# Side-chain swaps in a minibinder against norbelladine synthase

The target was norbelladine synthase: MKGSLSHELEVSLPADQLWQVYSTLRLAQLSAELLPTVISKVEVEEGDGGVGTLLRVTYALGIPGMKYHKERFVKIDHEKRLKEALFVEGGHLDLGFSSYLIRLEILEKGHNSSVIKSTVEYEVDEEHAANASFATTDPFMIIGGAVSEHLLQKKSNCSIMLL

The starting minibinder was: NEEEERQRALIQGLFYRASWSLAYNQFKYGLSDERLAKMEEKLKEAFEKIGISAERAEEAAKEFFRARLKVVSQ

Modelled complex:
């Protein structure tokens, strides 16, 4: 069976600033830095952060039976501020998903206001159809919140120091 | 067997979800004993809903959060 779900997170940051993080390996690096209780490390197995990059995401202890996943960057569109990553090993693929695609989009709302839109598109094997309920945008909402708060604190601290 | 493998996948999915919930709560609110207890209770209830006995659900939820707190404290 096929399915899709999305989440939109409003943030008080310019779209280009967010996109500089999302379009590069910085997103993955920050995710592990800011969320060590769920992501132990991220390693680049192939590529340099562009299309074709293969990442290995190792989960922290406490996710029994799900040690890591690998994802490949399959689309990076700088005009649309859109990035897609496809799971290629582990993660949801071990739960009977035959396809698990993440789309991250940065939508401009104003000069200092954006939306981070996270989409999961999936296929799950018929014999594991009950596991479709584990498709979720929560990781990307949580990463988006953490990255945004981190960037806002850096911006605020810089302003304070100058005063 | 197939039934055991399906249950194992459900358990893995519940642990995955709980791990992200813990990360969210730590990032957003910090980790108080009260908040940890609430998350542990929710995970126990989720295990019970998929057919895990109350005793095993309680043990699994307690061990999950204990292991996570070790990671955070190191």
């Amino acid at each position: 069976m096929k399915g899709s779900l999305s989440h939109e997170l409003e943030v008080s940051l310019p779209a280009d600033q967010l996109w500089q993080v999302y379009s590069t390996l910085r997103l993955a690096q920050l995710s592990a830095e800011l969320l060590p209780t769920v992501i132990s490390k991220v390693e680049v197995e192939e590529g340099d952060g562009g299309v074709g990059t293969l990442l290995r995401v190792t989960y922290a202890l406490g996710i029994p039976g799900m040690k890591y996943h690998k994802e490949r960057f399959v689309k990076i569109d700088h005009e649309k501020r859109l990035k897609e990553a496809l799971f290629v090993e582990g993660g949801h693929l071990d739960l009977g998903f035959s396809s698990y695609l993440i789309r991250l989009e940065i939508l401009e709302k104003g000069h200092n206001s954006s939306v981070i839109k996270s989409t999961v598109e999936y296929e799950v094997d018929e014999e594991h159809a009950a596991n479709a309920s584990f498709a979720t945008t929560d990781p990307f909402m949580i990463i988006g919140g953490a990255v945004s708060e981190h960037l806002l604190q850096k911006k605020s601290n810089c302003s304070i120091m100058l005063l | 067997n197939e039934e055991e493998e399906r249950q194992r996948a459900l358990i893995q999915g519940l642990f995955y979800r709980a791990s992200w919930s813990l990360a969210y709560n730590q990032f957003k609110y910090g980790l108080s004993d009260e908040r940890l207890a609430k998350m542990e209770e929710k995970l126990k209830e989720a295990f019970e809903k998929i057919g895990i006995s109350a005793e095993r659900a309680e043990e699994a939820a307690k061990e999950f959060f204990r292991a996570r707190l070790k990671v955070v404290s190191q």

All structures and binding changes reflect a prediction model's assessment of each variant's interface, so they were computed rather than measured.

## S19->V and V72->I

What S19->V and V72->I together produced was tighter predicted binding. On the binder's first helix, serine had touched only target I63, whereas valine also reached V38. On the third helix, isoleucine kept position 72 against target T37, while elsewhere binder Y16 lost target Y59. Extra nonpolar surface may have helped, though neither swap could be credited alone. This mutant became the parent sequence.

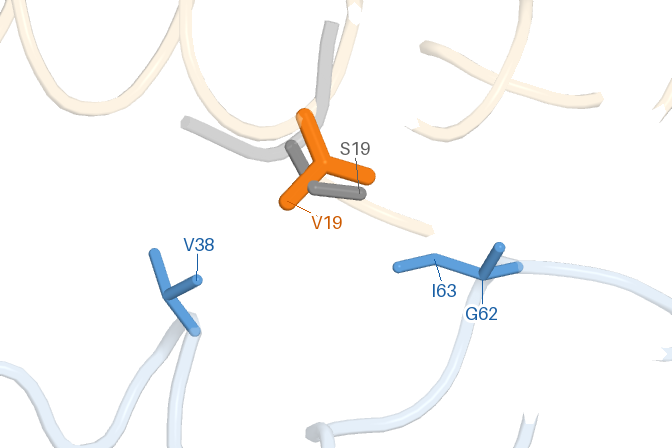
S19->V, with the old side chain gray, the new one orange, and target V38, G62 and I63 blue. Each close-up shows one of several predicted models, with close polar atoms joined by dashes; some don't hold up in repeat predictions, and the text doesn't count them.

## I72->Q

According to the model, I72->Q likely diminished binding. Isoleucine had rested against target T37, which glutamine only grazed. A branched hydrocarbon probably suited the threonine's methyl group better than a flexible amide did, and I72 stayed.

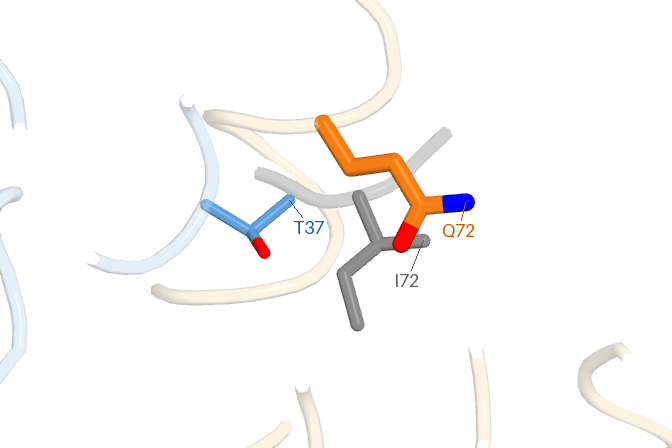
I72->Q beside target T37.

## V19->S and V71->E

The sequence containing V19->S and V71->E was predicted to bind about as tightly as its parent. Serine gave up target V38 but kept I63, and position 71 traded packing on target T37 for a glancing contact with L61. Meanwhile binder Y16 regained target Y59 and binder F64 met target P64, perhaps offsetting the losses. Neither swap was kept.

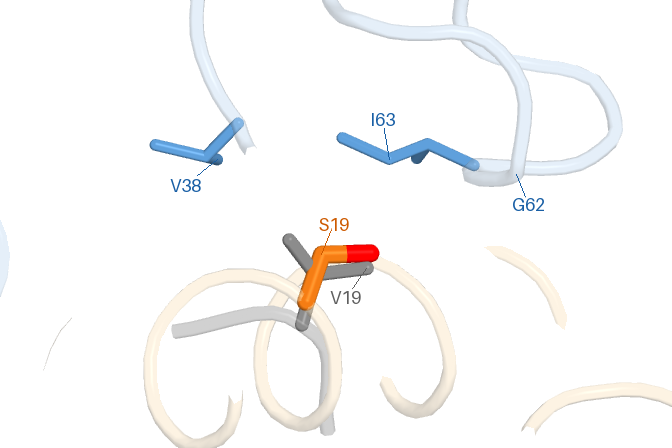
V19->S near target V38, G62 and I63.

## Y16->F

Y16->F produced weaker computed binding. Phenylalanine kept the tyrosine's contacts with target M66 and H92 and even added Y59, so the ring's packing did not explain the result. Binder R68, however, lost a hydrogen bond to the backbone of target L61, suggesting that removing the hydroxyl had effects further away. Tyrosine stayed.

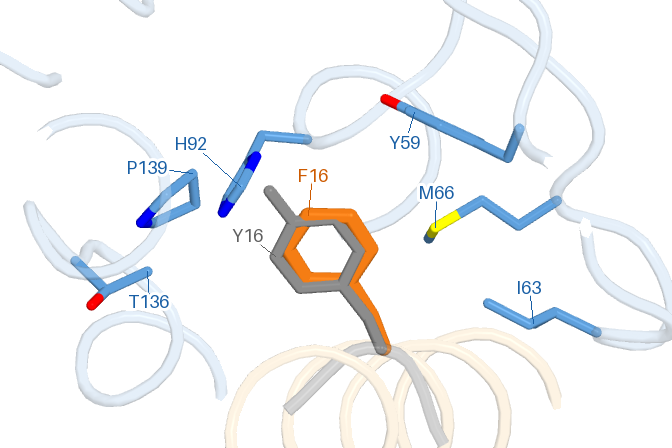
Y16->F among target Y59, M66, H92 and neighbouring residues.

## V19->R

By the model's account, V19->R likely enhanced binding. Arginine lost valine's contact with target V38, kept I63, and hydrogen-bonded to the backbones of T37 and L61, bridging two target loops.

The binder also shifted. Its A9 gained packing on target A130 and a backbone hydrogen bond to S133, and its Q12 met target P64. Binder L10 and L14 left target F134, and binder F15 eased off target P64. The gain could have come from the bridge or the new seating. R19 entered the parent sequence.

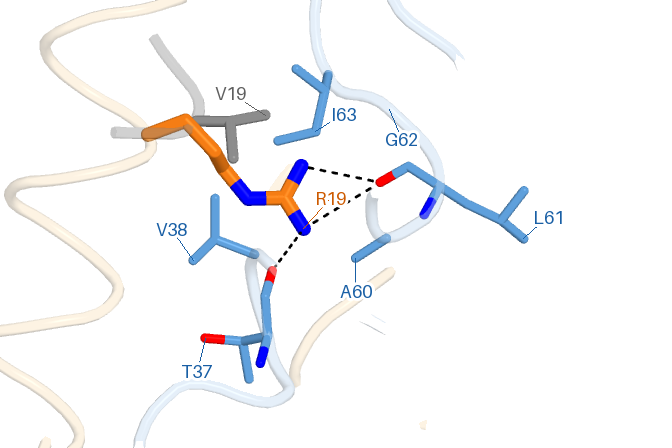
V19->R beside target T37, V38 and A60 through I63.

## Y16->V and V71->I

The mutant carrying Y16->V and V71->I bound far more loosely in the prediction. Y16 had by now nestled among target I63, M66, H92, F134, T136 and P139, while V71 only brushed target L61. The mutant could not be placed reliably. I would suspect the loss of the large ring, although the two swaps were not separated. Both were dropped.

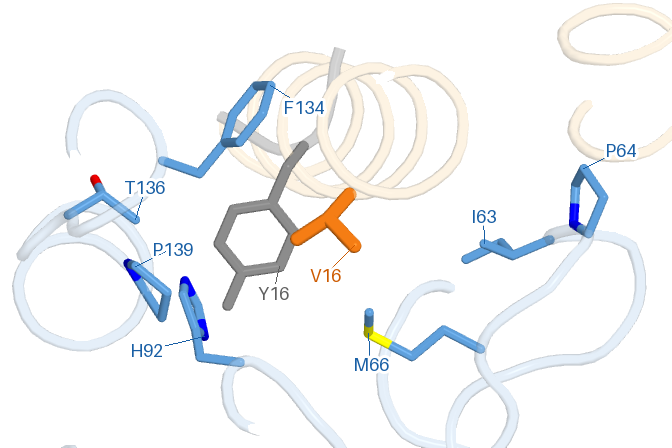
Y16->V with target residues including I63, M66, H92 and F134.

## W20->V

What W20->V produced was much weaker predicted binding. Tryptophan had covered a hydrophobic patch formed by target V38, I39, P139, I142 and I143. No trustworthy complex emerged with valine, which was presumably too small to span that surface, and W20 stayed.

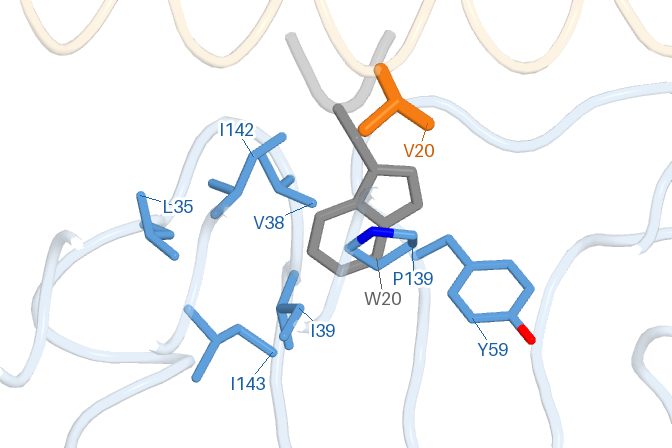
W20->V facing target V38, I39, P139, I142 and I143.

## Y24->T

The model indicated that Y24->T likely diminished binding severely. Tyrosine had lain across I142 and G145 on a target helix, and threonine reached only I142. The binder moved, losing the contacts of its Q12 with target P64 and its Y16 with target P139, along with R19's hydrogen bond to target T37. The ring may therefore have helped seat the whole first helix, and it was retained.

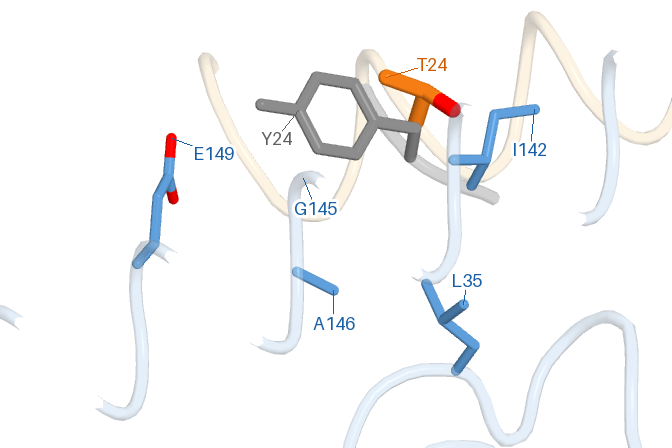
Y24->T alongside target I142, G145 and A146.

## R19->A

With R19->A, the sequence was expected to bind more loosely. Alanine still touched target I63 but could not make arginine's hydrogen bonds to T37 and L61. As the pose shifted, binder A9 exchanged target A130 and S133 for L95, binder Q12 left target P64, and binder L10 returned to target F134. Binder E2 also approached the like-charged target E127. This seating was plausibly less favorable, and the parent sequence kept R19.

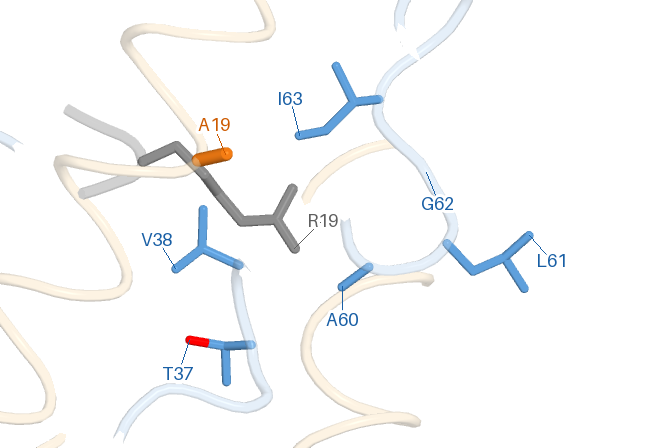
R19->A near target T37, L61 and I63.

## K28->H

The result of K28->H was weaker modelled binding. Lysine had packed against target E149 and formed a salt bridge with it. Histidine, shorter and mostly neutral, merely skimmed target G145, A146 and E149. Binder Q12, R17 and Y24 also lost their respective contacts with target P64, T136 and G145. The missing charge pair was the simplest explanation, and K28 stayed.

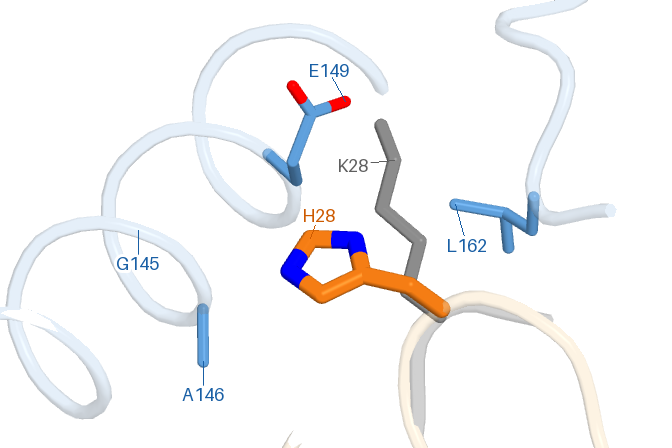
K28->H opposite target G145, A146, E149 and L162.

## L10->Q

From the model's standpoint, L10->Q likely had little effect on binding. Leucine had only grazed target A130 and S133, and glutamine grazed S133, so there was apparently little packing to lose. Binder Q12's contact with target P64 and R17's hydrogen bond to target T136 disappeared without evident cost. The swap was not carried forward.

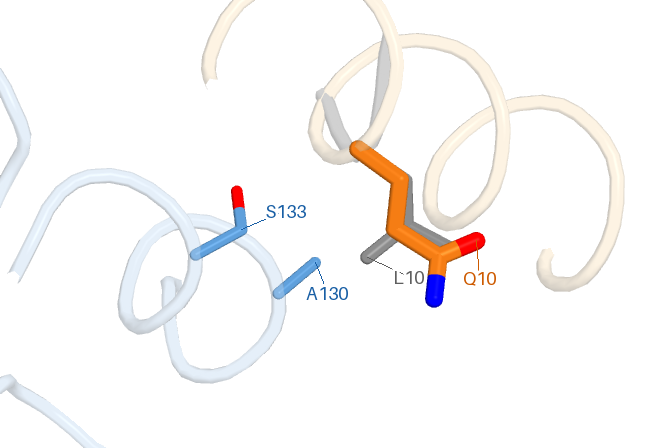
L10->Q next to target A130 and S133.

## Y16->F alongside R19

The sequence containing Y16->F, this time with R19 present, was predicted to bind far more loosely. Tyrosine had more target partners here than in the V19 parent, adding I63, F134, T136 and P139 to M66 and H92. Its hydroxyl may have mattered more in this snugger site, but the mutant's placement was too uncertain to show how. Y16 again stayed.

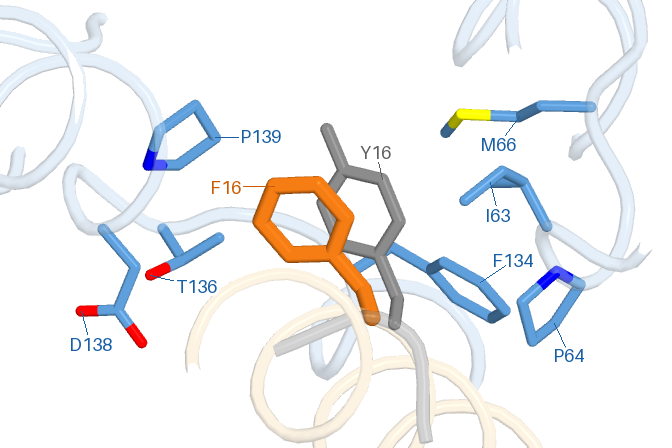
Y16->F laid onto the parent's pose, near target I63, M66, F134, T136 and P139.

## R6->L

R6->L produced a large drop in computed binding. Arginine had made only marginal contact with target A130, and the leucine mutant had no dependable pose. The contacts did not explain so large a loss. R6 was retained.

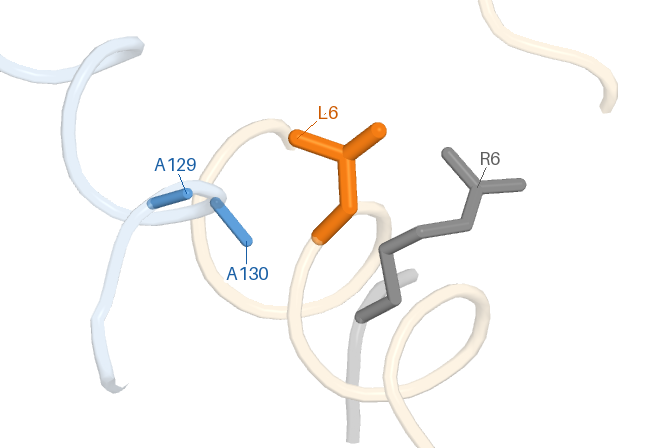
R6->L laid onto the parent's pose, beside target A129 and A130.

## W20->P

Judging by the model, W20->P likely diminished binding greatly. It removed the indole from target V38, I39, P139, I142 and I143, and no convincing bound arrangement remained. Proline, lacking a backbone amide hydrogen, could also have distorted the helix, but valine's similar result suggested that losing the ring was enough. The swap was discarded.

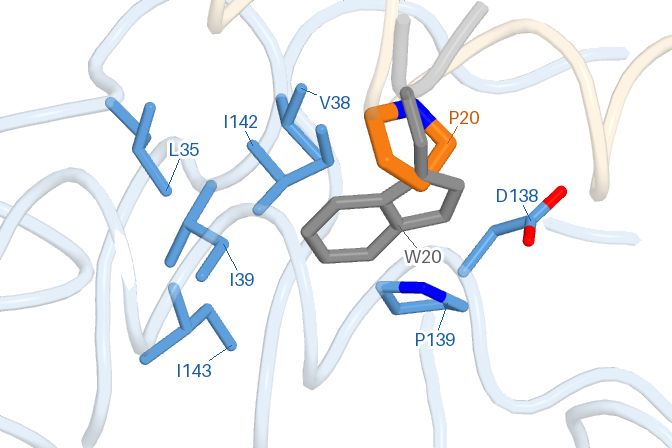
W20->P amid target V38, I39, P139, I142 and I143.

## F15->E

The mutant containing F15->E bound more tightly in the model. Both side chains made only slight contact with target P64. Elsewhere, binder R6 settled against target A130 and binder Q12 left target P64. Glutamate may have suited a probably exposed position better than an underused hydrophobic ring, although the contacts gave no clear cause. E15 joined the parent sequence.

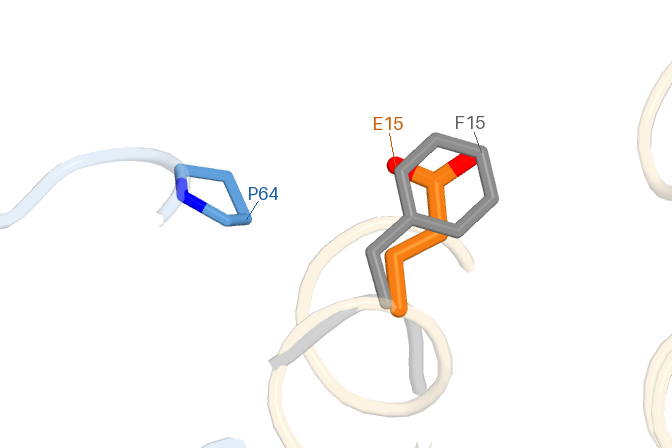
F15->E beside target P64.

## R19->T

What R19->T produced was tighter predicted binding. Arginine had packed against target I63 and, in this parent, hydrogen-bonded only to the backbone of T37. Threonine just brushed target V38 and I63, so direct contacts did not account for the gain. Arginine's hydrogen bond was evidently dispensable, at least with E15 present, and T19 was kept.

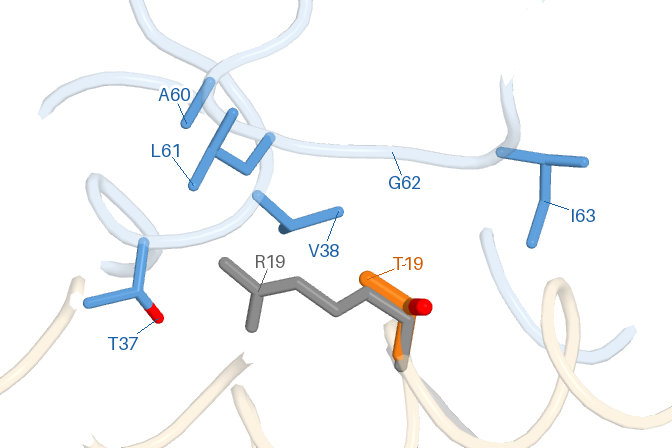
R19->T near target T37, V38, L61 and I63.

## What the predictions favored

The best design carried F15->E, S19->T and V72->I relative to the start, and was predicted to bind far more tightly, with a confidently modelled interface: NEEEERQRALIQGLEYRATWSLAYNQFKYGLSDERLAKMEEKLKEAFEKIGISAERAEEAAKEFFRARLKVISQ

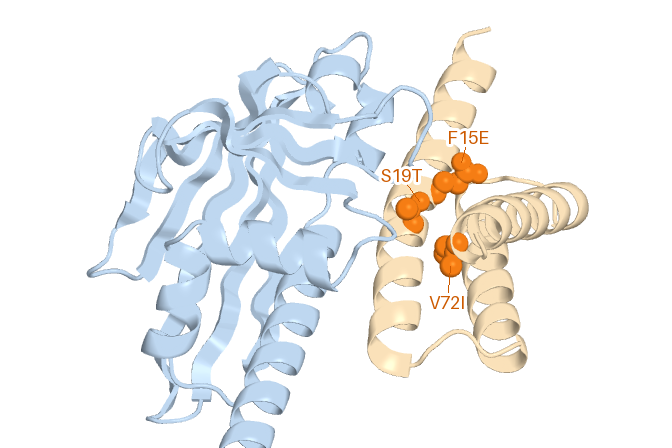
The final complex, with the target pale blue, the binder pale orange, and the side chains that differ from the start as orange spheres.

The predictions favored large aromatics along one face of the binder's first helix. Position 16 called for tyrosine, hydroxyl included, among target I63, M66, H92 and F134. Position 20 called for tryptophan over target V38, I39, P139, I142 and I143, and position 24 for tyrosine along target I142, G145 and A146. Binder F27 extended this face to target L34 and L35 but was never varied.

Around that core, the model preferred lysine at 28 opposite target E149, arginine at 6, and a nonpolar side chain at 72 against target T37. Binder R17 formed a further, untested salt bridge with target D138. Lightly engaged positions accepted polar residues, with glutamate favored at 15 and glutamine tolerated at 10. Position 19 did best with threonine but followed no simple rule of size or charge.

The changes to avoid, on these predictions, were shrinking the core aromatics, removing Y16's hydroxyl, putting proline at 20, and giving up R6 or K28.